# Side-chain substitutions in a minibinder against a YCII-related protein

The target was a YCII-related domain-containing protein from Actinomycetaceae.

Target sequence: MSTFAVIYTYDPAQTALTTEVRPRHREFLKMLFDKGALKASGPMAGGRALIVVDAESENKARELLADDPFNKAGVLANVEIAEWTVIYGPWA

Starting binder sequence: SYFDQAEAILEQYKGEEDQGPAFEAILNFFMDLARKVSDEEYHQVFQALAKQHPDFVEGRGEYLQS

This is the structural model for those sequences.
């Protein structure tokens, strides 16, 4: 089990659709948070979001987020995933 | 109607300096609506609200909604 930092970059041409889908996305993330898989999430400057999850591998982290309504709606211009070693944090 | 309920939420916060609570209230409204109605009705209510209140759709830099 490792911690992964996932960065979404929103497509600025899709702002209306992103806004319409955001409630479904928030419900999806709440489900992951309640299960303990999601550790933190929130917006980042530059039309992005940081999502922090625990998973067995990068591929498993990608699979965990595959059902995110934002991914299904096609509103993400990019998704970056990297294993993150937490030195200071409430879950460290 | 669900449109009238959504407008009432926005009206509750009209004129407030911080519109963050309005965005959170409306976000929670649509989270709940998604469980009650079809995808088509959800879309119709959202589109009607966005047409009457375009500032809601634009987000105005409300990154807390991501």
């Amino acid at each position: 089990m490792s911690t992964f930092a996932v960065i979404y970059t929103y497509d600025p041409a899709q702002t209306a659709l992103t806004t319409e889908v955001r409630p479904r996305h928030r419900e999806f993330l709440k489900m992951l948070f309640d299960k303990g898989a999601l550790k933190a999430s929130g917006p980042m400057a530059g039309g992005r979001a940081l999502i922090v999850v625990d998973a067995e591998s990068e591929n498993k982290a990608r699979e965990l987020l595959a059902d995110d309504p934002f991914n299904k709606a096609g509103v993400l211009a990019n998704v970056e995933i990297a294993e993150w070693t937490v030195i200071y944090g409430p879950w460290a | 109607s669900y449109f009238d309920q959504a407008e009432a939420i926005l009206e509750q916060y009209k004129g407030e300096e911080d519109q963050g609570p309005a965005f959170e209230a409306i976000l929670n409204f649509f989270m709940d609506l998604a469980r009650k109605v079809s995808d088509e009705e959800y879309h119709q209510v959202f589109q009607a609200l966005a047409k009457q209140h375009p500032d809601f759709v634009e987000g105005r830099g409300e990154y807390l909604q991501s």

All structures and changes in binding described here came from computation, not from experiment.

## The central helices and the C-terminus

The first variant applied Leu27Ser/Ser66Gln to the starting design, which served as the initial baseline. Binder Leu27, in helix 2, had rested against target Arg22, Pro23 and Arg26, while the terminal Ser66 had touched target Pro43. Predicted binding was greatly reduced, and the variant was discarded. No reliable bound arrangement emerged. Shrinking a central nonpolar side chain to serine was a plausible cause, although the effects of the two substitutions could not be separated.

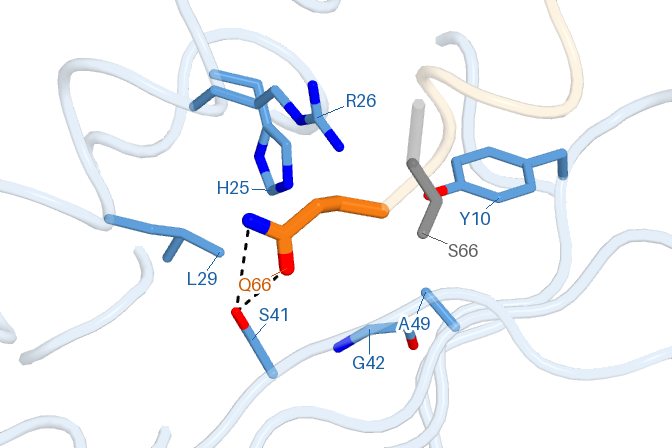
Ser66Gln with nearby target residues including Tyr10, Arg26 and Gly42, showing the old side chain in gray, the new one in orange and the target's residues in blue. In every panel, a dashed line is a polar contact in that particular model; the text counts only contacts that most of the models share.

Phe46His altered a ring in binder helix 3 that had lain against target Thr19 and Glu20. The model judged this variant far less likely to bind, and the baseline stood. The binder could not be placed with confidence, suggesting that histidine was too small or too polar to cover the methyl and methylene groups of those target residues.

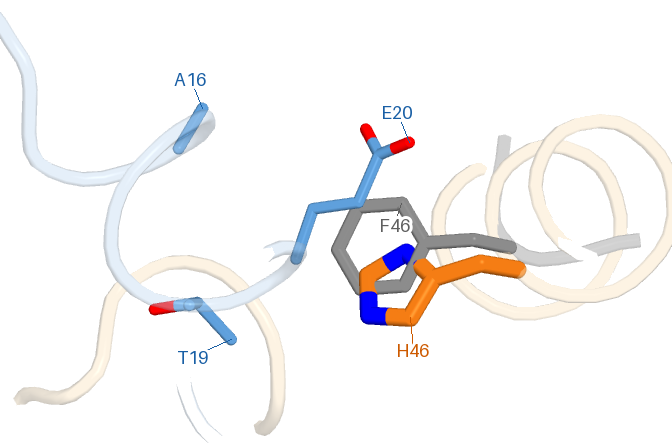
Phe46His beside target Ala16, Thr19 and Glu20.

Arg35Lys/Phe46Trp enlarged the same ring and also replaced binder Arg35 in helix 2, which had formed a salt bridge with target Glu27. The pair was predicted to be roughly neutral and was not adopted. Trp46 still met target Thr19 and Glu20, but Lys35 touched target Glu27 without a salt bridge, and binder His43 lost its packing against target Glu20. Both substitutions may have mattered little, or a gain from one may have offset a loss from the other.

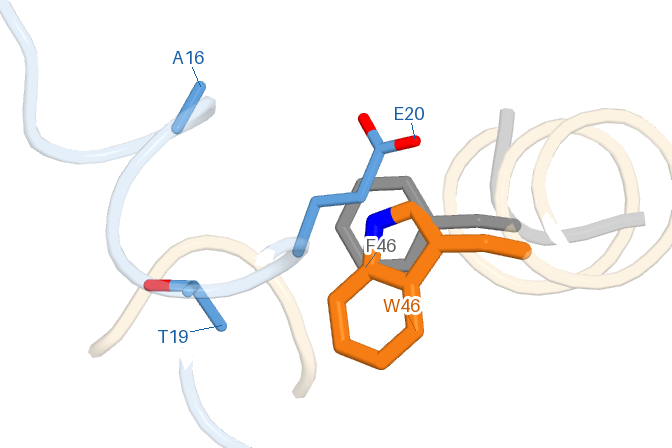
Phe46Trp with target Ala16, Thr19 and Glu20.

## The surface from target Thr19 to Arg26

In Leu27Phe/Asp55Glu, an aromatic ring replaced the binder leucine lying on target Arg22, Pro23 and Arg26. Binder Asp55, in helix 4, had made no lasting contact with the target. Predicted binding was improved, and both substitutions entered the baseline.

Phe27 kept the leucine's partners, and Glu55 likewise had no steady partner. Binder Arg35, Asp39 and Tyr42 gained packing against target Glu27, Arg24 and Glu20, respectively. Meanwhile, binder Glu24 lost its salt bridge to target Arg26, and binder Val57 no longer rested on target Ala16. A flat ring could plausibly suit a surface of proline and arginine side chains, but this variant alone could not assign the credit.

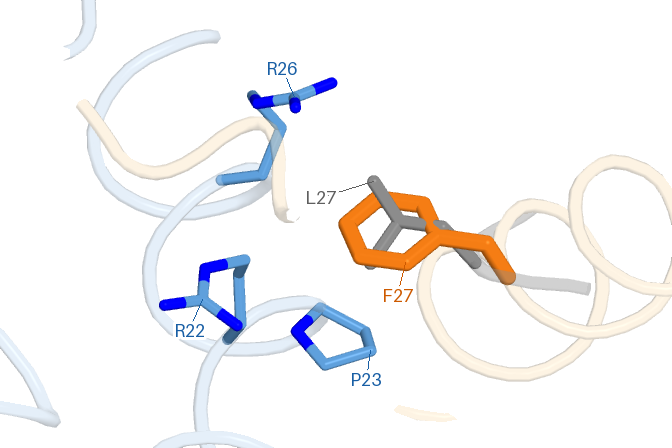
Leu27Phe against target Arg22, Pro23 and Arg26.

Phe46Trp was then introduced alone, again at the binder position covering target Thr19 and Glu20. The modelled interaction became stronger, and Trp46 was carried forward. It retained both contacts, and binder Gln65 gained a backbone hydrogen bond with target Tyr10. The broader indole ring probably covered the patch more fully. The earlier neutral result could have reflected either the accompanying Lys35 or the different baseline.

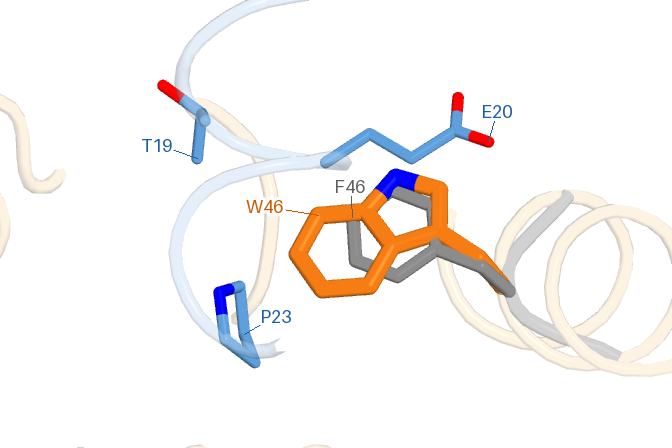
Phe46Trp near target Thr19, Glu20 and Pro23.

Tyr42Gln changed a residue in binder helix 3 that had hydrogen-bonded to the backbone of target Glu20 while lying against Glu20 and Arg24. This substitution was predicted to be strongly deleterious, so tyrosine stayed. Gln42 kept only the contact with target Arg24. Although glutamine can donate hydrogen bonds, it apparently lacked the reach and rigid surface that let tyrosine span both residues.

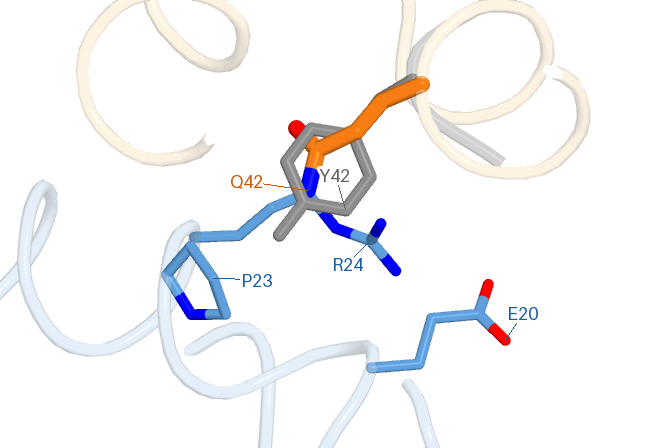
Tyr42Gln among target Glu20, Pro23 and Arg24.

Phe30Gly removed the side chain through which this position in binder helix 2 had pressed on target Pro23. The change was expected to hurt binding severely and was rejected. Gly30 only grazed the proline, and the bond between binder Gln65 and target Tyr10 disappeared. Loss of nonpolar cover was the likely reason, perhaps compounded by glycine's tendency to destabilize helices.

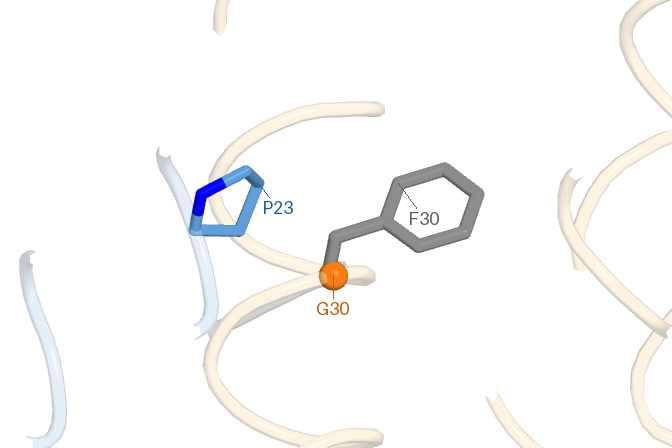
Phe30Gly opposite target Pro23.

## Helix 4 and the binding face of helix 2

Leu64Phe lay in binder helix 4, where Leu64 had made a backbone hydrogen bond with target Arg22. Predicted binding was essentially unchanged, and the baseline kept leucine. Phe64 preserved that bond and added packing against the arginine, while binder Gln65 lost its bond to target Tyr10. Extra contact at this site evidently brought no net benefit.

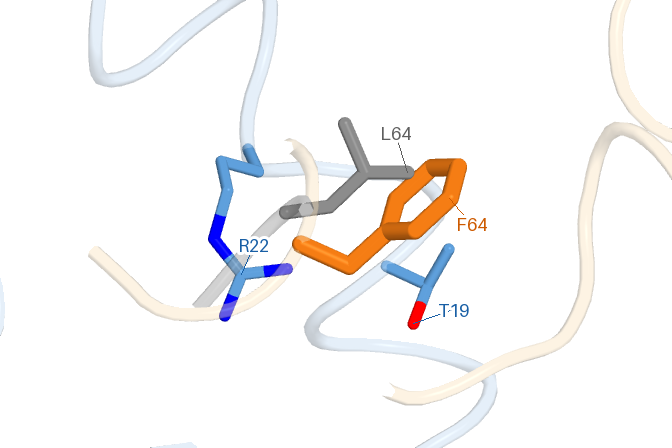
Leu64Phe near target Thr19 and Arg22.

Phe27Leu restored the binder's original residue where the ring had covered target Arg22, Pro23 and Arg26, leaving Glu55 and Trp46 in place. The modelled interaction became much weaker, and Phe27 was retained. Leucine reached the same target residues, and binder Gln65 now rested on target Tyr10. However, binder Ala34 lost contact with target Arg24, and binder Tyr42 lost its packing against target Glu20. This reversion isolated the value of phenylalanine in the current baseline and suggested that the ring helped seat other parts of the interface.

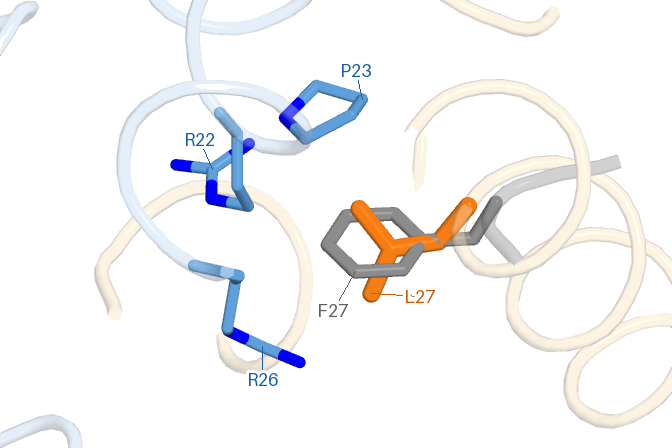
Phe27Leu with target Arg22, Pro23 and Arg26.

Arg35Asn replaced the binder arginine that had both lain along target Glu27 and formed a salt bridge with it. By the model, the variant was much less likely to bind, and it was set aside. It yielded no dependable complex. Asparagine is short and uncharged, so it presumably offered neither the reach nor the attraction of arginine. Lysine, tolerated earlier alongside Trp46, had preserved the charge and much of the length.

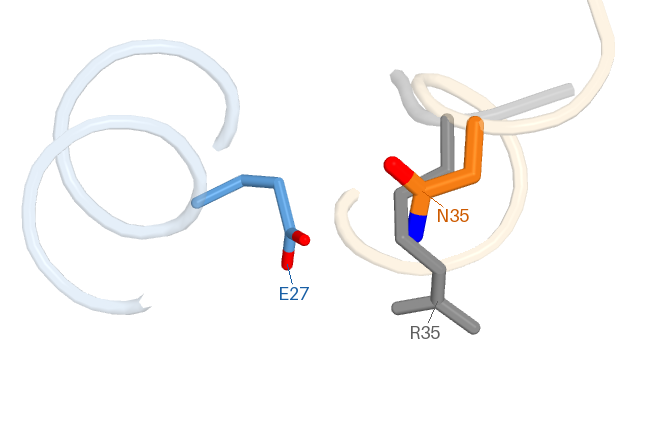
Arg35Asn beside target Glu27, with the variant superimposed on the earlier design's pose.

Met31Ile introduced branching near the backbone of binder helix 2, where methionine had contacted target Pro23 and Arg26. Predicted binding was reduced, and Met31 remained. Ile31 kept those partners and also touched target Glu27. Binder Ser66 gained a backbone hydrogen bond with target Arg26, while binder Gln65 lost its bond to target Tyr10. The contacts did not readily explain the decline, though flexible methionine may have fitted the surface more closely.

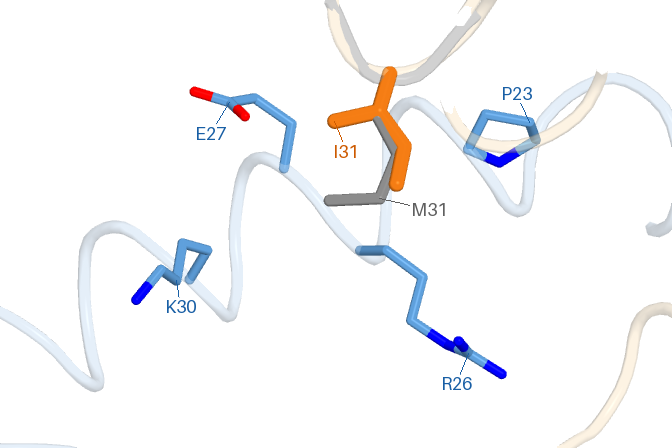
Met31Ile among target Pro23, Arg26, Glu27 and Lys30.

Glu58Gln/Gln65Glu moved a negative charge along binder helix 4. Glu58 had no persistent partner on the target, whereas Gln65 had made backbone hydrogen bonds with target Tyr10 and Arg22. The modelled interaction was about as strong as before, so the baseline was unaltered. Gln58 also formed no steady contact. Glu65 kept the bond to target Arg22, lost the one to Tyr10 and came to lie against Pro43. The end of this helix thus seemed to tolerate alternative contacts.

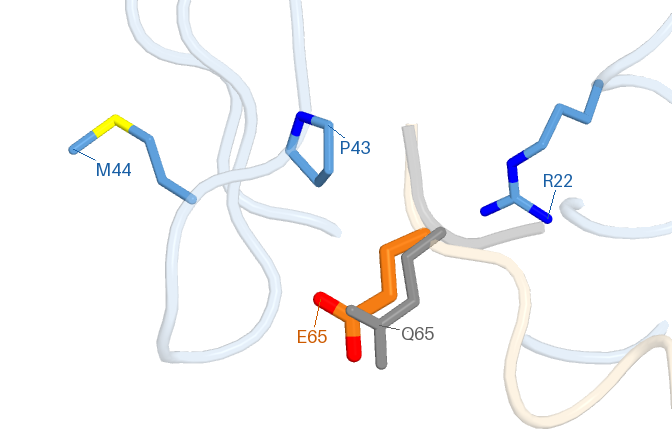
Gln65Glu near target Arg22, Pro43 and Met44.

## Position 27 and other sites in helices 2 and 4

Phe27Tyr added a hydroxyl group to the binder ring that sat on target Arg22, Pro23 and Arg26. The substitution was predicted to be highly deleterious and was not kept. Tyr27 maintained that packing and even formed a hydrogen bond with target Arg26, although binder Gln65 lost its bond to target Tyr10. The hydroxyl may have crowded the site, or shed water at a cost that the new bond did not repay.

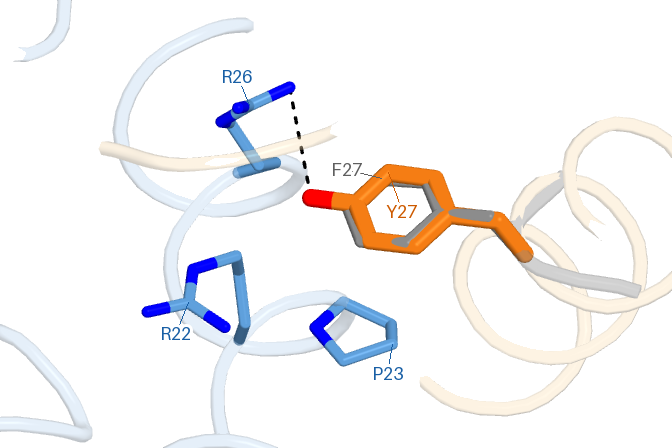
Phe27Tyr against target Arg22, Pro23 and Arg26.

Phe27Gln exchanged the same ring, with its contacts to target Arg22, Pro23 and Arg26, for a flexible amide. This was expected to hurt binding, and the baseline again kept phenylalanine. Gln27 touched target Pro23 and Arg26 but no longer Arg22, while binder Gly59 gained a backbone hydrogen bond with target Thr19. The penalty was milder than with leucine or tyrosine, so neither hydrophobicity nor aromaticity alone explained this position. The particular shape of phenylalanine appeared to matter.

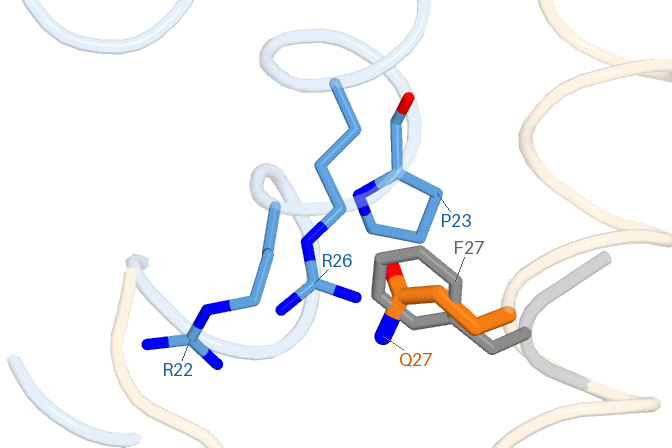
Phe27Gln beside target Arg22, Pro23 and Arg26.

Ala34Leu enlarged a residue in binder helix 2 whose methyl group had rested on target Arg24. Predicted binding fell sharply, and alanine was retained. The model found no convincing placement for the variant. The two proteins probably approached too closely here to accommodate leucine.

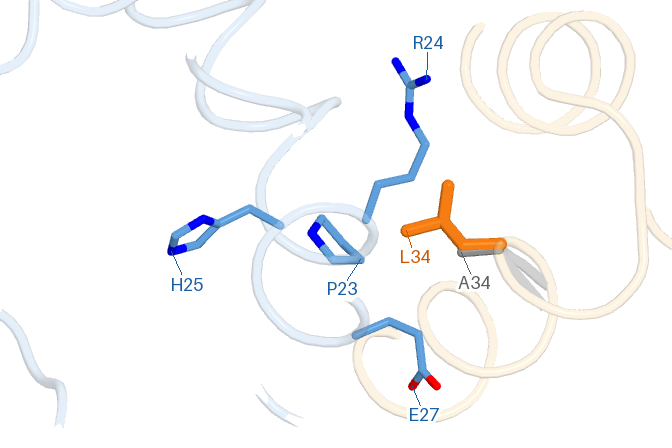
Ala34Leu near target Pro23, Arg24, His25 and Glu27, with the variant overlaid on the earlier design's pose.

Arg60Met removed a positive charge from binder helix 4, at a position with no stable target contact. The substitution was predicted to be beneficial and joined the baseline. Met60 had no regular partner either. Binder Leu64 and Gln65 lost their backbone hydrogen bonds with target Arg22 and Tyr10, respectively, and binder Ser66 lost contact with target Gly42. These changes did not account for the gain, which may have arisen indirectly from the binder's own packing or from less repulsion near the target's arginines.

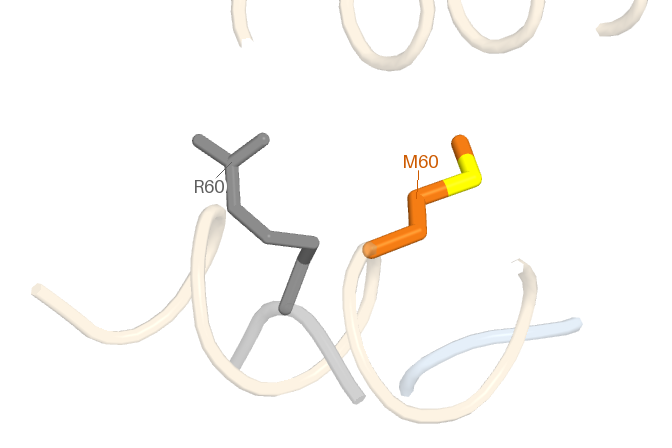
Arg60Met, with no target residue near enough to be drawn.

## The interface as a whole

The best design carried Leu27Phe/Phe46Trp/Asp55Glu/Arg60Met. Its predicted binding was greatly improved over that of the starting design, and its interface was modelled with confidence.

Final binder sequence: SYFDQAEAILEQYKGEEDQGPAFEAIFNFFMDLARKVSDEEYHQVWQALAKQHPEFVEGMGEYLQS

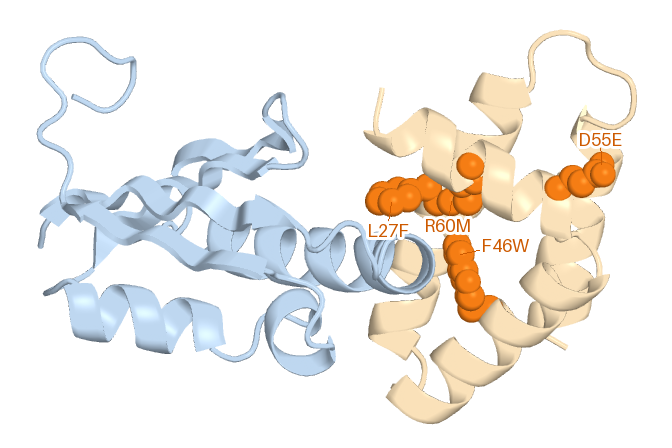
The final complex, with the target in pale blue, the binder in pale orange and the side chains that differ from the start as orange spheres.

The predictions favored a binder whose second and third helices covered the target's helical surface from Thr19 to Glu27. Around target Pro23, they preferred phenylalanine at binder position 27, which also met target Arg22 and Arg26, supported by the ring of Phe30 and the flexible Met31. Over target Thr19 and Glu20, they favored a broad aromatic side chain at binder position 46, ideally tryptophan, with Tyr42 bonding to the target's backbone. Binder position 34 appeared to need a small residue, and position 35 a long, positive one facing target Glu27. In the final model, binder Asp39 also paired with target Arg24, and binder His43 and Gln47 hydrogen-bonded to target Glu20, although these positions were never varied.

The predictions disfavored leucine, tyrosine or glutamine at binder position 27, loss of the ring at 30 or 42, branching at 31, bulk at 34, a short neutral residue at 35 and histidine at 46. Helix 4 was more permissive, and methionine was preferred to arginine at position 60 despite lacking a direct contact. Added contacts did not by themselves improve predicted binding, which seemed to depend more on how well the central side chains fitted the target.